# Minibinder variants against the PRD domain of the bgl operon antiterminator

The target is the PRD domain of the cryptic beta-glucoside bgl operon antiterminator from Escherichia coli.

Target sequence: HIPLEVMATCDRIISLAQERLGKLQDSIYISLTDHCQFAIKRFQQNVLLPNPLLWDIQRLYPKEFQLGEEALTIIDKRLGVQLPKDEVGFIAMHLVSAQMSGNME

Starting binder sequence: SIKKINEWVLLVVKDMENTRAVLKNIVDNIDGLSEERKREVYDIIMGLLKSFKAKVVQAMKDNKGKLSKKLIARMDKLIDLLDALYDELAAA

Folding the sequences together gives this model.
């Protein structure tokens, strides 16, 4: 069960991402929303999931990284949650995956 | 409380399962990159898989005796999946 506010916020993020990257796989709606819900719960419990390759992701996928930064701004503005910078990298990876052809696991 | 510990660990495990699936999809469908950039992506993913495995192992240590048998089995399976993807990339 995912709160309606989180779903709406992720819909906004996905809309923005599609404007810049083109059409994304529909699986992004589930994967990004699930990730963001877990990220928010981790933050509220004062738990961090480190992304040790954060800056390597920025170098290899700069457009997706910038969208991840904007996503954190959108989450803060709409939900009042200031996710740590490590989450920029994870969001970027979800966006990269959604641009690629692939089978659901 | 023990119940809250299991709920929190389960949330983390589910997120890592989803993220591993994302990474596997990237690996399986990577295309349009130079061989050099593809190797860099593989190295990034390998590093992250190691980080995830370390976090799962640490969570098992930190919560020894407090996690359900079902959750422990799921964590062991996740470690196997992380190792399998890591080994795939190491052999590439």

All structures and changes in binding described here are computed predictions, not laboratory measurements.

## 1. Trp8 to Tyr, Val22 to His, Ile30 to Val

On the binder's first helix, Trp8 rests against target Gln45 and Val47, and Val22 against target Met93, His94 and Ser97. Binder Ile30, in a loop, only grazes target Met100.

This variant is far less likely to bind, by the model, and the starting design remains the current lead. No reliable complex emerges. Histidine may be too bulky for position 22, but its effect cannot be separated from the other mutations.

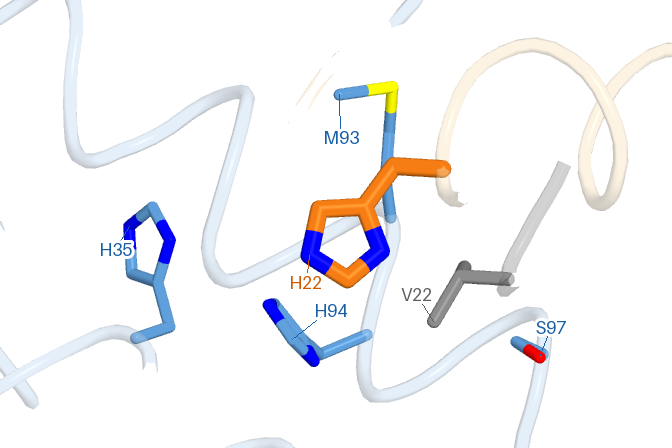
Val22 to His, with the old side chain in gray, the new one in orange, and target His35, Met93, His94 and Ser97 in blue. Only one of the repeated predictions is pictured each time, with dashes for its possible hydrogen bonds; the description keeps to bonds found in a majority of the models.

## 2. Met16 to Ile, Ile44 to Leu

Binder Met16, on the first helix, brushes target Leu49, while Ile44, on the second, lies against target Leu53, Asp56 and Leu60.

The pair is predicted to strengthen binding and becomes the current lead. Ile16 has no stable partner, and Leu44 meets target Pro52 and Leu53. Target Phe38 trades binder Lys14 for Trp8 and Val12, and binder Asn18 reaches target Ser31. Leucine's shape may suit this nonpolar patch better, though neither mutation is tested alone.

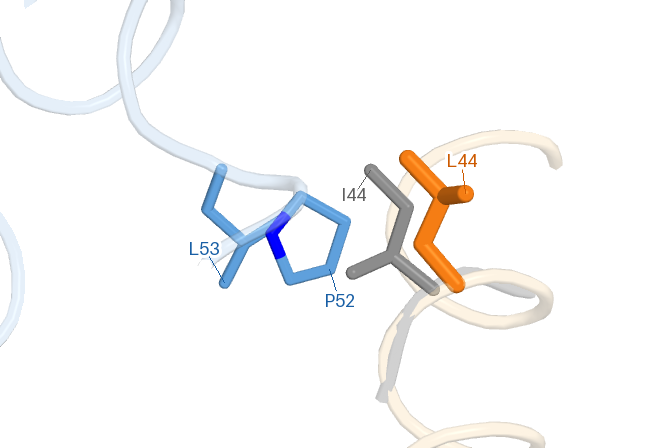
Ile44 to Leu beside target Pro52 and Leu53, with the old binder overlaid on the new pose.

## 3. Trp8 to Leu

In the current lead, binder Trp8 touches target Phe38, Lys41 and Gln45.

Predicted affinity rises sharply, and the mutation is carried forward. The binder shifts, setting Leu8 against target Gln45 and Val47. Binder Leu11, Lys14 and Ile16 pick up target Lys41, Phe38 and Leu49, respectively. Meanwhile, binder Val12 leaves target Phe38, and binder Val22 and Ile26 leave target Met93. The smaller side chain probably lets the first helix settle better while preserving nonpolar contact.

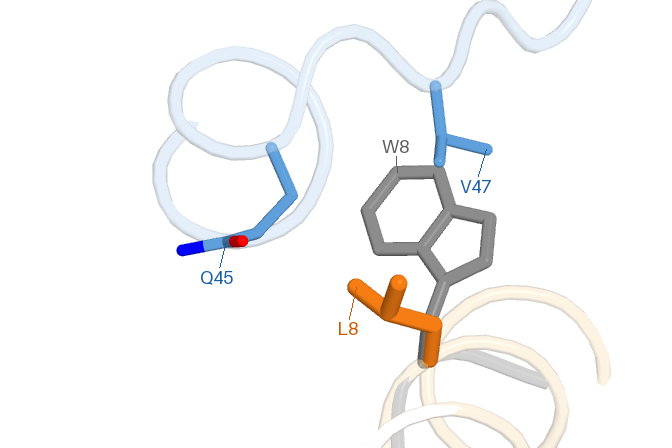
Trp8 to Leu beside target Gln45 and Val47, with the old binder overlaid on the new pose.

## 4. Lys14 to Ile, Val22 to Ile, Leu48 to Tyr

Binder Lys14 leans on target Phe38. Binder Val22 touches target His94 and Ser97, and its backbone hydrogen-bonds to that serine. On the second helix, binder Leu48 meets target Leu53.

The result is a large predicted loss, so the current lead stands. The model cannot place this binder with confidence. Added bulk at positions 22 and 48 could crowd the interface, but no single cause is established.

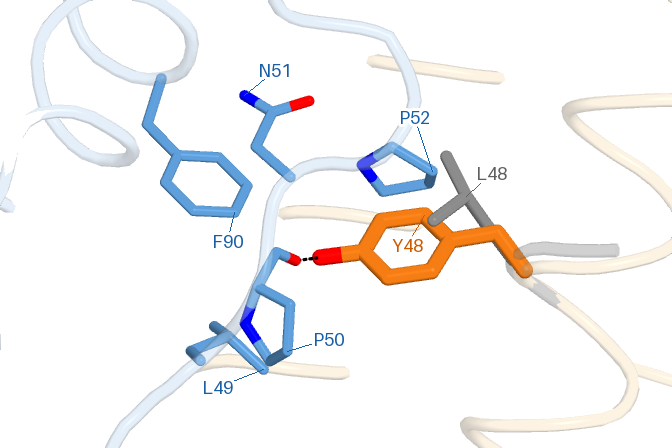
Binder Leu48 to Tyr, old binder overlaid on the new pose, with target Leu49, Pro50, Asn51, Pro52 and Phe90.

## 5. Asp31 to Gly

Asp31 sits in the binder loop after the first helix and has no lasting contact with the target.

Predicted binding is essentially unchanged, and the variant is not adopted. Gly31 also stays clear of the target. Binder Leu11 gains target Phe38, and binder Asn29 forms hydrogen bonds to target Ser101 and Asn103, without evident benefit. The side chain at position 31 seems to matter little.

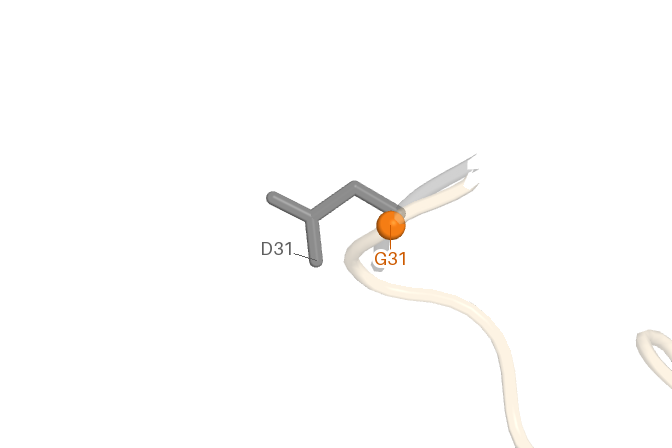
Asp31 to Gly, with no target residue near enough to be drawn.

## 6. Val22 to Gln, Leu23 to Tyr, Gly47 to Val

Binder Val22 sits against target His94 and Ser97, and its neighbor Leu23 against target Met93. Gly47, on the second helix, just reaches target Leu53.

Together the mutations are predicted to be highly damaging, and they are dropped. The binder adopts a different pose, with Gln22 touching target His35 and Phe90 and hydrogen-bonding to target His94. Tyr23 meets target Leu49 and Phe90, while Val47 finds no steady partner. The larger side chains may not fit the previous arrangement, and their new contacts apparently do not compensate.

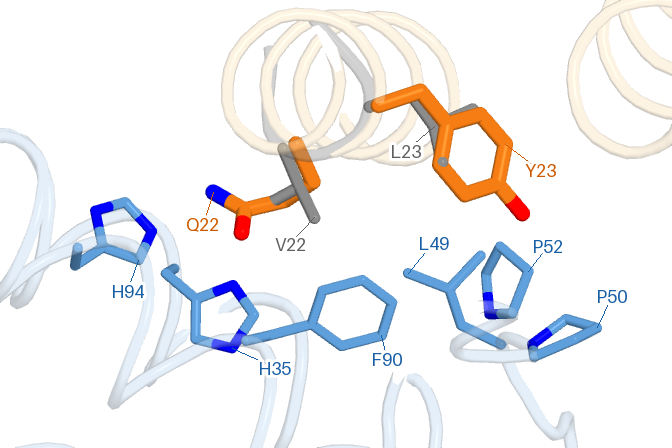
Val22 to Gln and Leu23 to Tyr, old binder overlaid on the new pose, with target His35, Leu49, Phe90 and His94.

## 7. Asn18 to Ser, Ile26 to Tyr

On the first helix, Asn18 touches target Ser31 and hydrogen-bonds to its backbone. Binder Ile26 nestles among target Val96, Ser97 and Met100.

Predicted affinity falls steeply, leaving the current lead in place. There is no dependable pose to inspect. Serine may be too short to keep the hydrogen bond, or tyrosine too large for the space isoleucine fills.

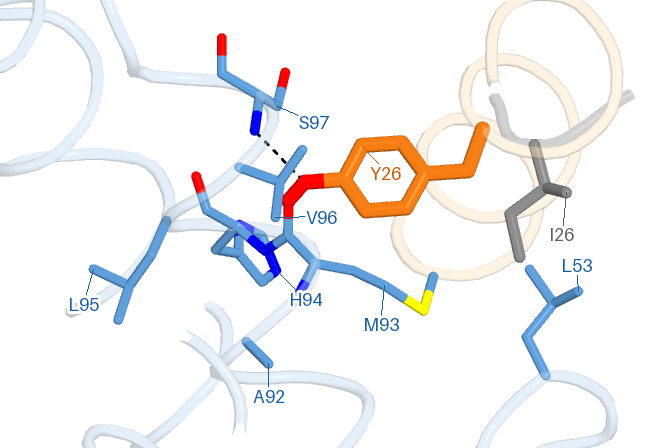
Ile26 to Tyr, old binder overlaid on the new pose, with target Leu53 and Ala92 through Ser97.

## 8. Val22 to Thr

This mutation swaps a methyl for a hydroxyl where binder Val22 meets target His94 and Ser97.

It is predicted to be tolerated, with no clear gain, and the current lead keeps valine. Thr22 preserves the existing contacts and adds a hydrogen bond to target His94. Target Glu105 also gains a salt bridge with binder Arg20 and contacts with binder Ala21 and Lys24. Since threonine and valine are similar in shape, size may matter more here than polarity.

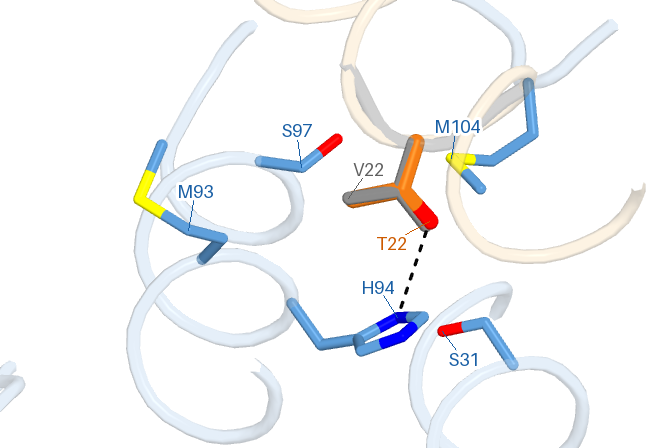
Val22 to Thr, with target Ser31, Met93, His94, Ser97 and Met104.

## 9. Leu11 to Trp, Ile26 to Tyr, Lys55 to Asp

Binder Leu11 touches target Lys41, and binder Ile26 touches target Val96, Ser97 and Met100. Lys55, on the second helix, lies along target Leu49 and hydrogen-bonds to the backbone of target Leu48.

The combination is predicted to weaken binding greatly and is set aside. The model finds no convincing complex. Tyr26 is shared with variant 7, which makes it a suspect, although the bulky Trp11 or the charge reversal at position 55 could also contribute.

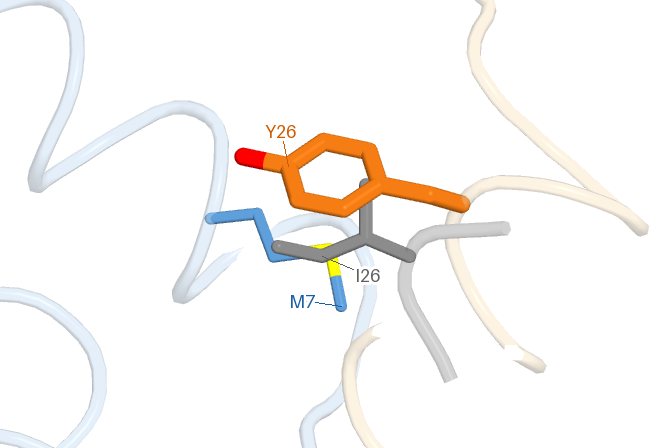
Ile26 to Tyr, old binder overlaid on the new pose, with target Met7.

## 10. Thr19 to Arg, Ser51 to Phe

Thr19, on the first helix, lightly contacts target His35 and His94. Ser51, on the second, rests on target Pro52.

By the model, this variant is much less likely to bind, and neither mutation is kept. Arg19 reaches target Leu49 and Phe90 and forms a salt bridge with target Glu87, but comes close to the positive target Arg42. Phe51 covers target Pro50 and Pro52. Binder Asp15 loses its hydrogen bond to target His35 and approaches the negative Glu87. Disruption of this polar network by arginine is a plausible cause.

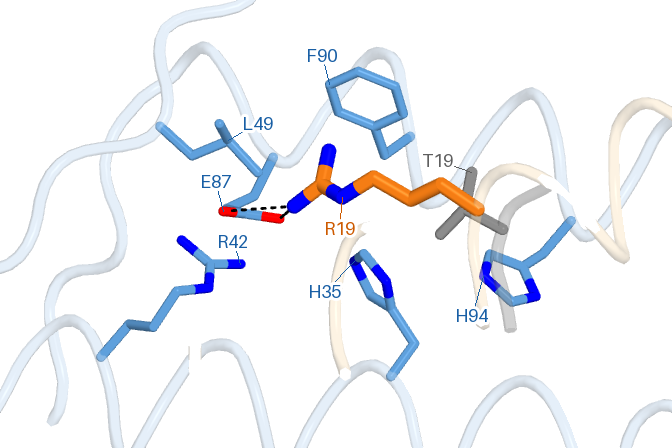
Thr19 to Arg, with target His35, Arg42, Leu49, Glu87, Phe90 and His94.

## 11. Asp15 to Ala, Asn25 to Thr, Arg37 to Lys

Binder Asp15 hydrogen-bonds to target His35, touches target Phe38 and forms a salt bridge with target Arg42. Further along the first helix, Asn25 hydrogen-bonds to target Ser97 and Ser101. Arg37, on the second, lies against target Leu60 and bonds to its backbone.

A severe predicted loss follows, and the current lead is retained. No trustworthy pose remains. Alanine cannot supply aspartate's charge or hydrogen bond, and threonine may not reach asparagine's partners, so lost polar contacts are a likely explanation.

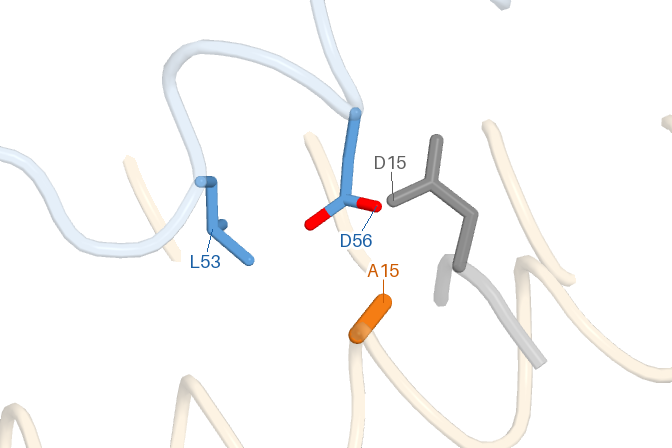
Asp15 to Ala, old binder overlaid on the new pose, with target Leu53 and Asp56.

## 12. Lys14 to Glu, Gly32 to Asp, Arg37 to Lys

Binder Lys14 touches target Phe38, loop residue Gly32 has no regular partner, and binder Arg37 engages target Leu60.

Predicted affinity holds about level, so the current lead stays. Glu14 still meets Phe38, and Asp32 hydrogen-bonds to target Ser101. Lys37 keeps the bond to the Leu60 backbone and touches target Tyr61, while contacts elsewhere are both gained and lost. The tolerance of Lys37 here suggests that the loss in variant 11 stems from position 15, position 25 or both.

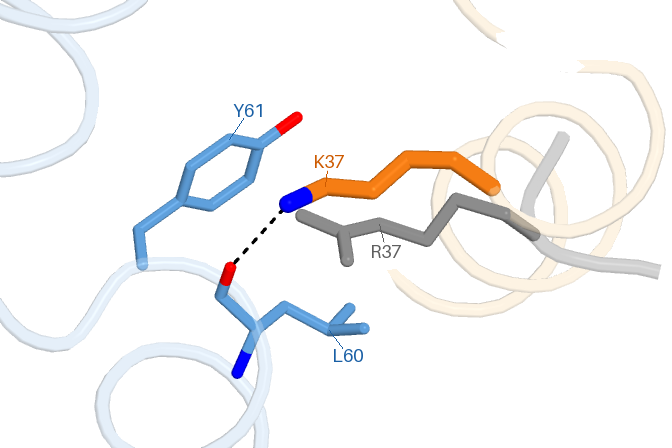
Arg37 to Lys, with target Leu60 and Tyr61.

## 13. Val22 to Ala, Asp31 to Gly, Lys55 to Thr

Binder Val22 contacts target His94 and Ser97, while binder Asp31 has no steady contact. Binder Lys55 touches target Leu49 and bonds to the backbone of target Leu48.

The set is predicted to be slightly advantageous and becomes the current lead. Ala22 keeps the His94 contact and its backbone bond to Ser97, and Gly31 remains unengaged. Thr55 stays on Leu49 but loses the hydrogen bond. Binder Thr19 gains one to target His94, perhaps because alanine allows a closer approach. Gly31 is neutral alone, which points toward the other two mutations without separating them.

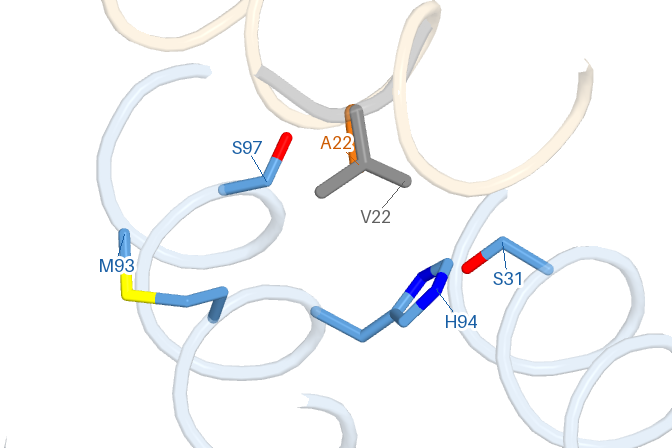
Val22 to Ala, with target Ser31, Met93, His94 and Ser97.

## 14. Ser51 to Tyr

Binder Ser51 sits against Pro52 in a target loop.

The model predicts little change in binding, and serine stays. Tyr51 spreads over target Leu49, Pro50 and Pro52 and hydrogen-bonds to the Pro50 backbone. However, binder Ile16 and Phe52 lose target Leu49, and binder Ala22 loses target His94. The gains and losses may simply cancel.

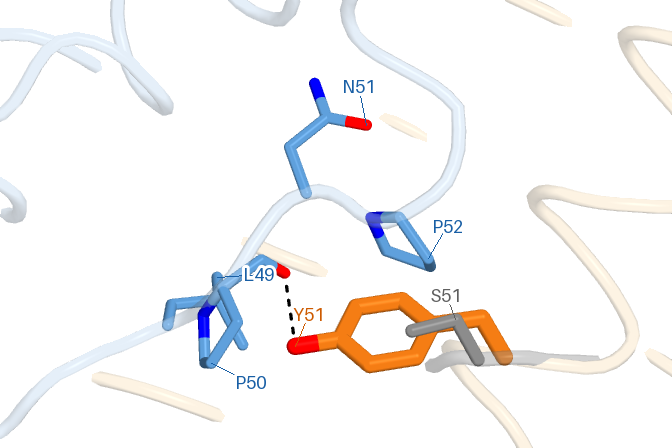
Ser51 to Tyr, with target Leu49, Pro50, Asn51 and Pro52.

## What the predictions favor

The best design overall is variant 13, which carries Trp8 to Leu, Met16 to Ile, Val22 to Ala, Asp31 to Gly, Ile44 to Leu and Lys55 to Thr. By the model, it is far more likely to bind than the start, and its interface is confidently predicted.

Final binder sequence: SIKKINELVLLVVKDIENTRAALKNIVDNIGGLSEERKREVYDLIMGLLKSFKATVVQAMKDNKGKLSKKLIARMDKLIDLLDALYDELAAA

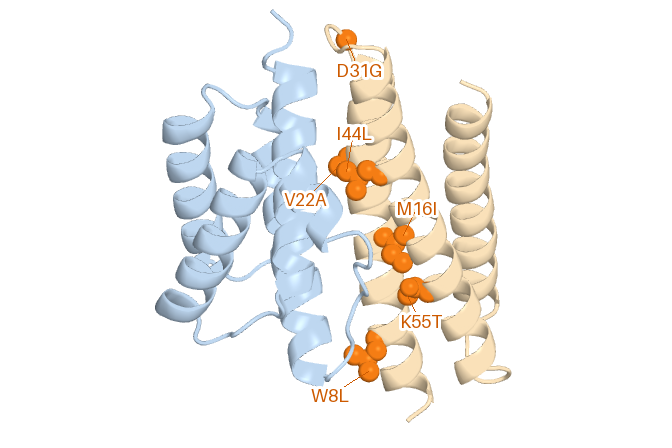
The whole final complex, with the target in pale blue, the binder in pale orange and side chains that differ from the start as orange spheres.

On the binder's first helix, the predictions favor leucine over tryptophan at position 8, the clearest gain from a single mutation. They also favor keeping the polar contacts: Asp15 with target His35 and Arg42, Asn18 with target Ser31, Thr19 with target His94, and Asn25 with target Ser97. Position 22 suits a small residue such as alanine, valine or threonine. Aliphatic Leu23 and Ile26 cover target Met93, Val96 and Met100.

On the second helix, the favored design sets nonpolar Leu44 and Leu48 against target Leu53, and Phe52 against target Leu49 and Phe90. Arginine or lysine at position 37 reaches the backbone of target Leu60, and binder Glu40 pairs with target Arg59. Binder positions 14, 31 and 51 appear more permissive.

The predictions argue against residues larger than valine at binder position 22, tyrosine at 23, 26 or 48, arginine at 19, and removal of Asp15 or Asn25. Each warning rests on variants with several mutations, so it marks a risk rather than an isolated effect. Overall, the model favors modestly sized side chains where the binder lies close to the target, with the existing polar contacts left intact.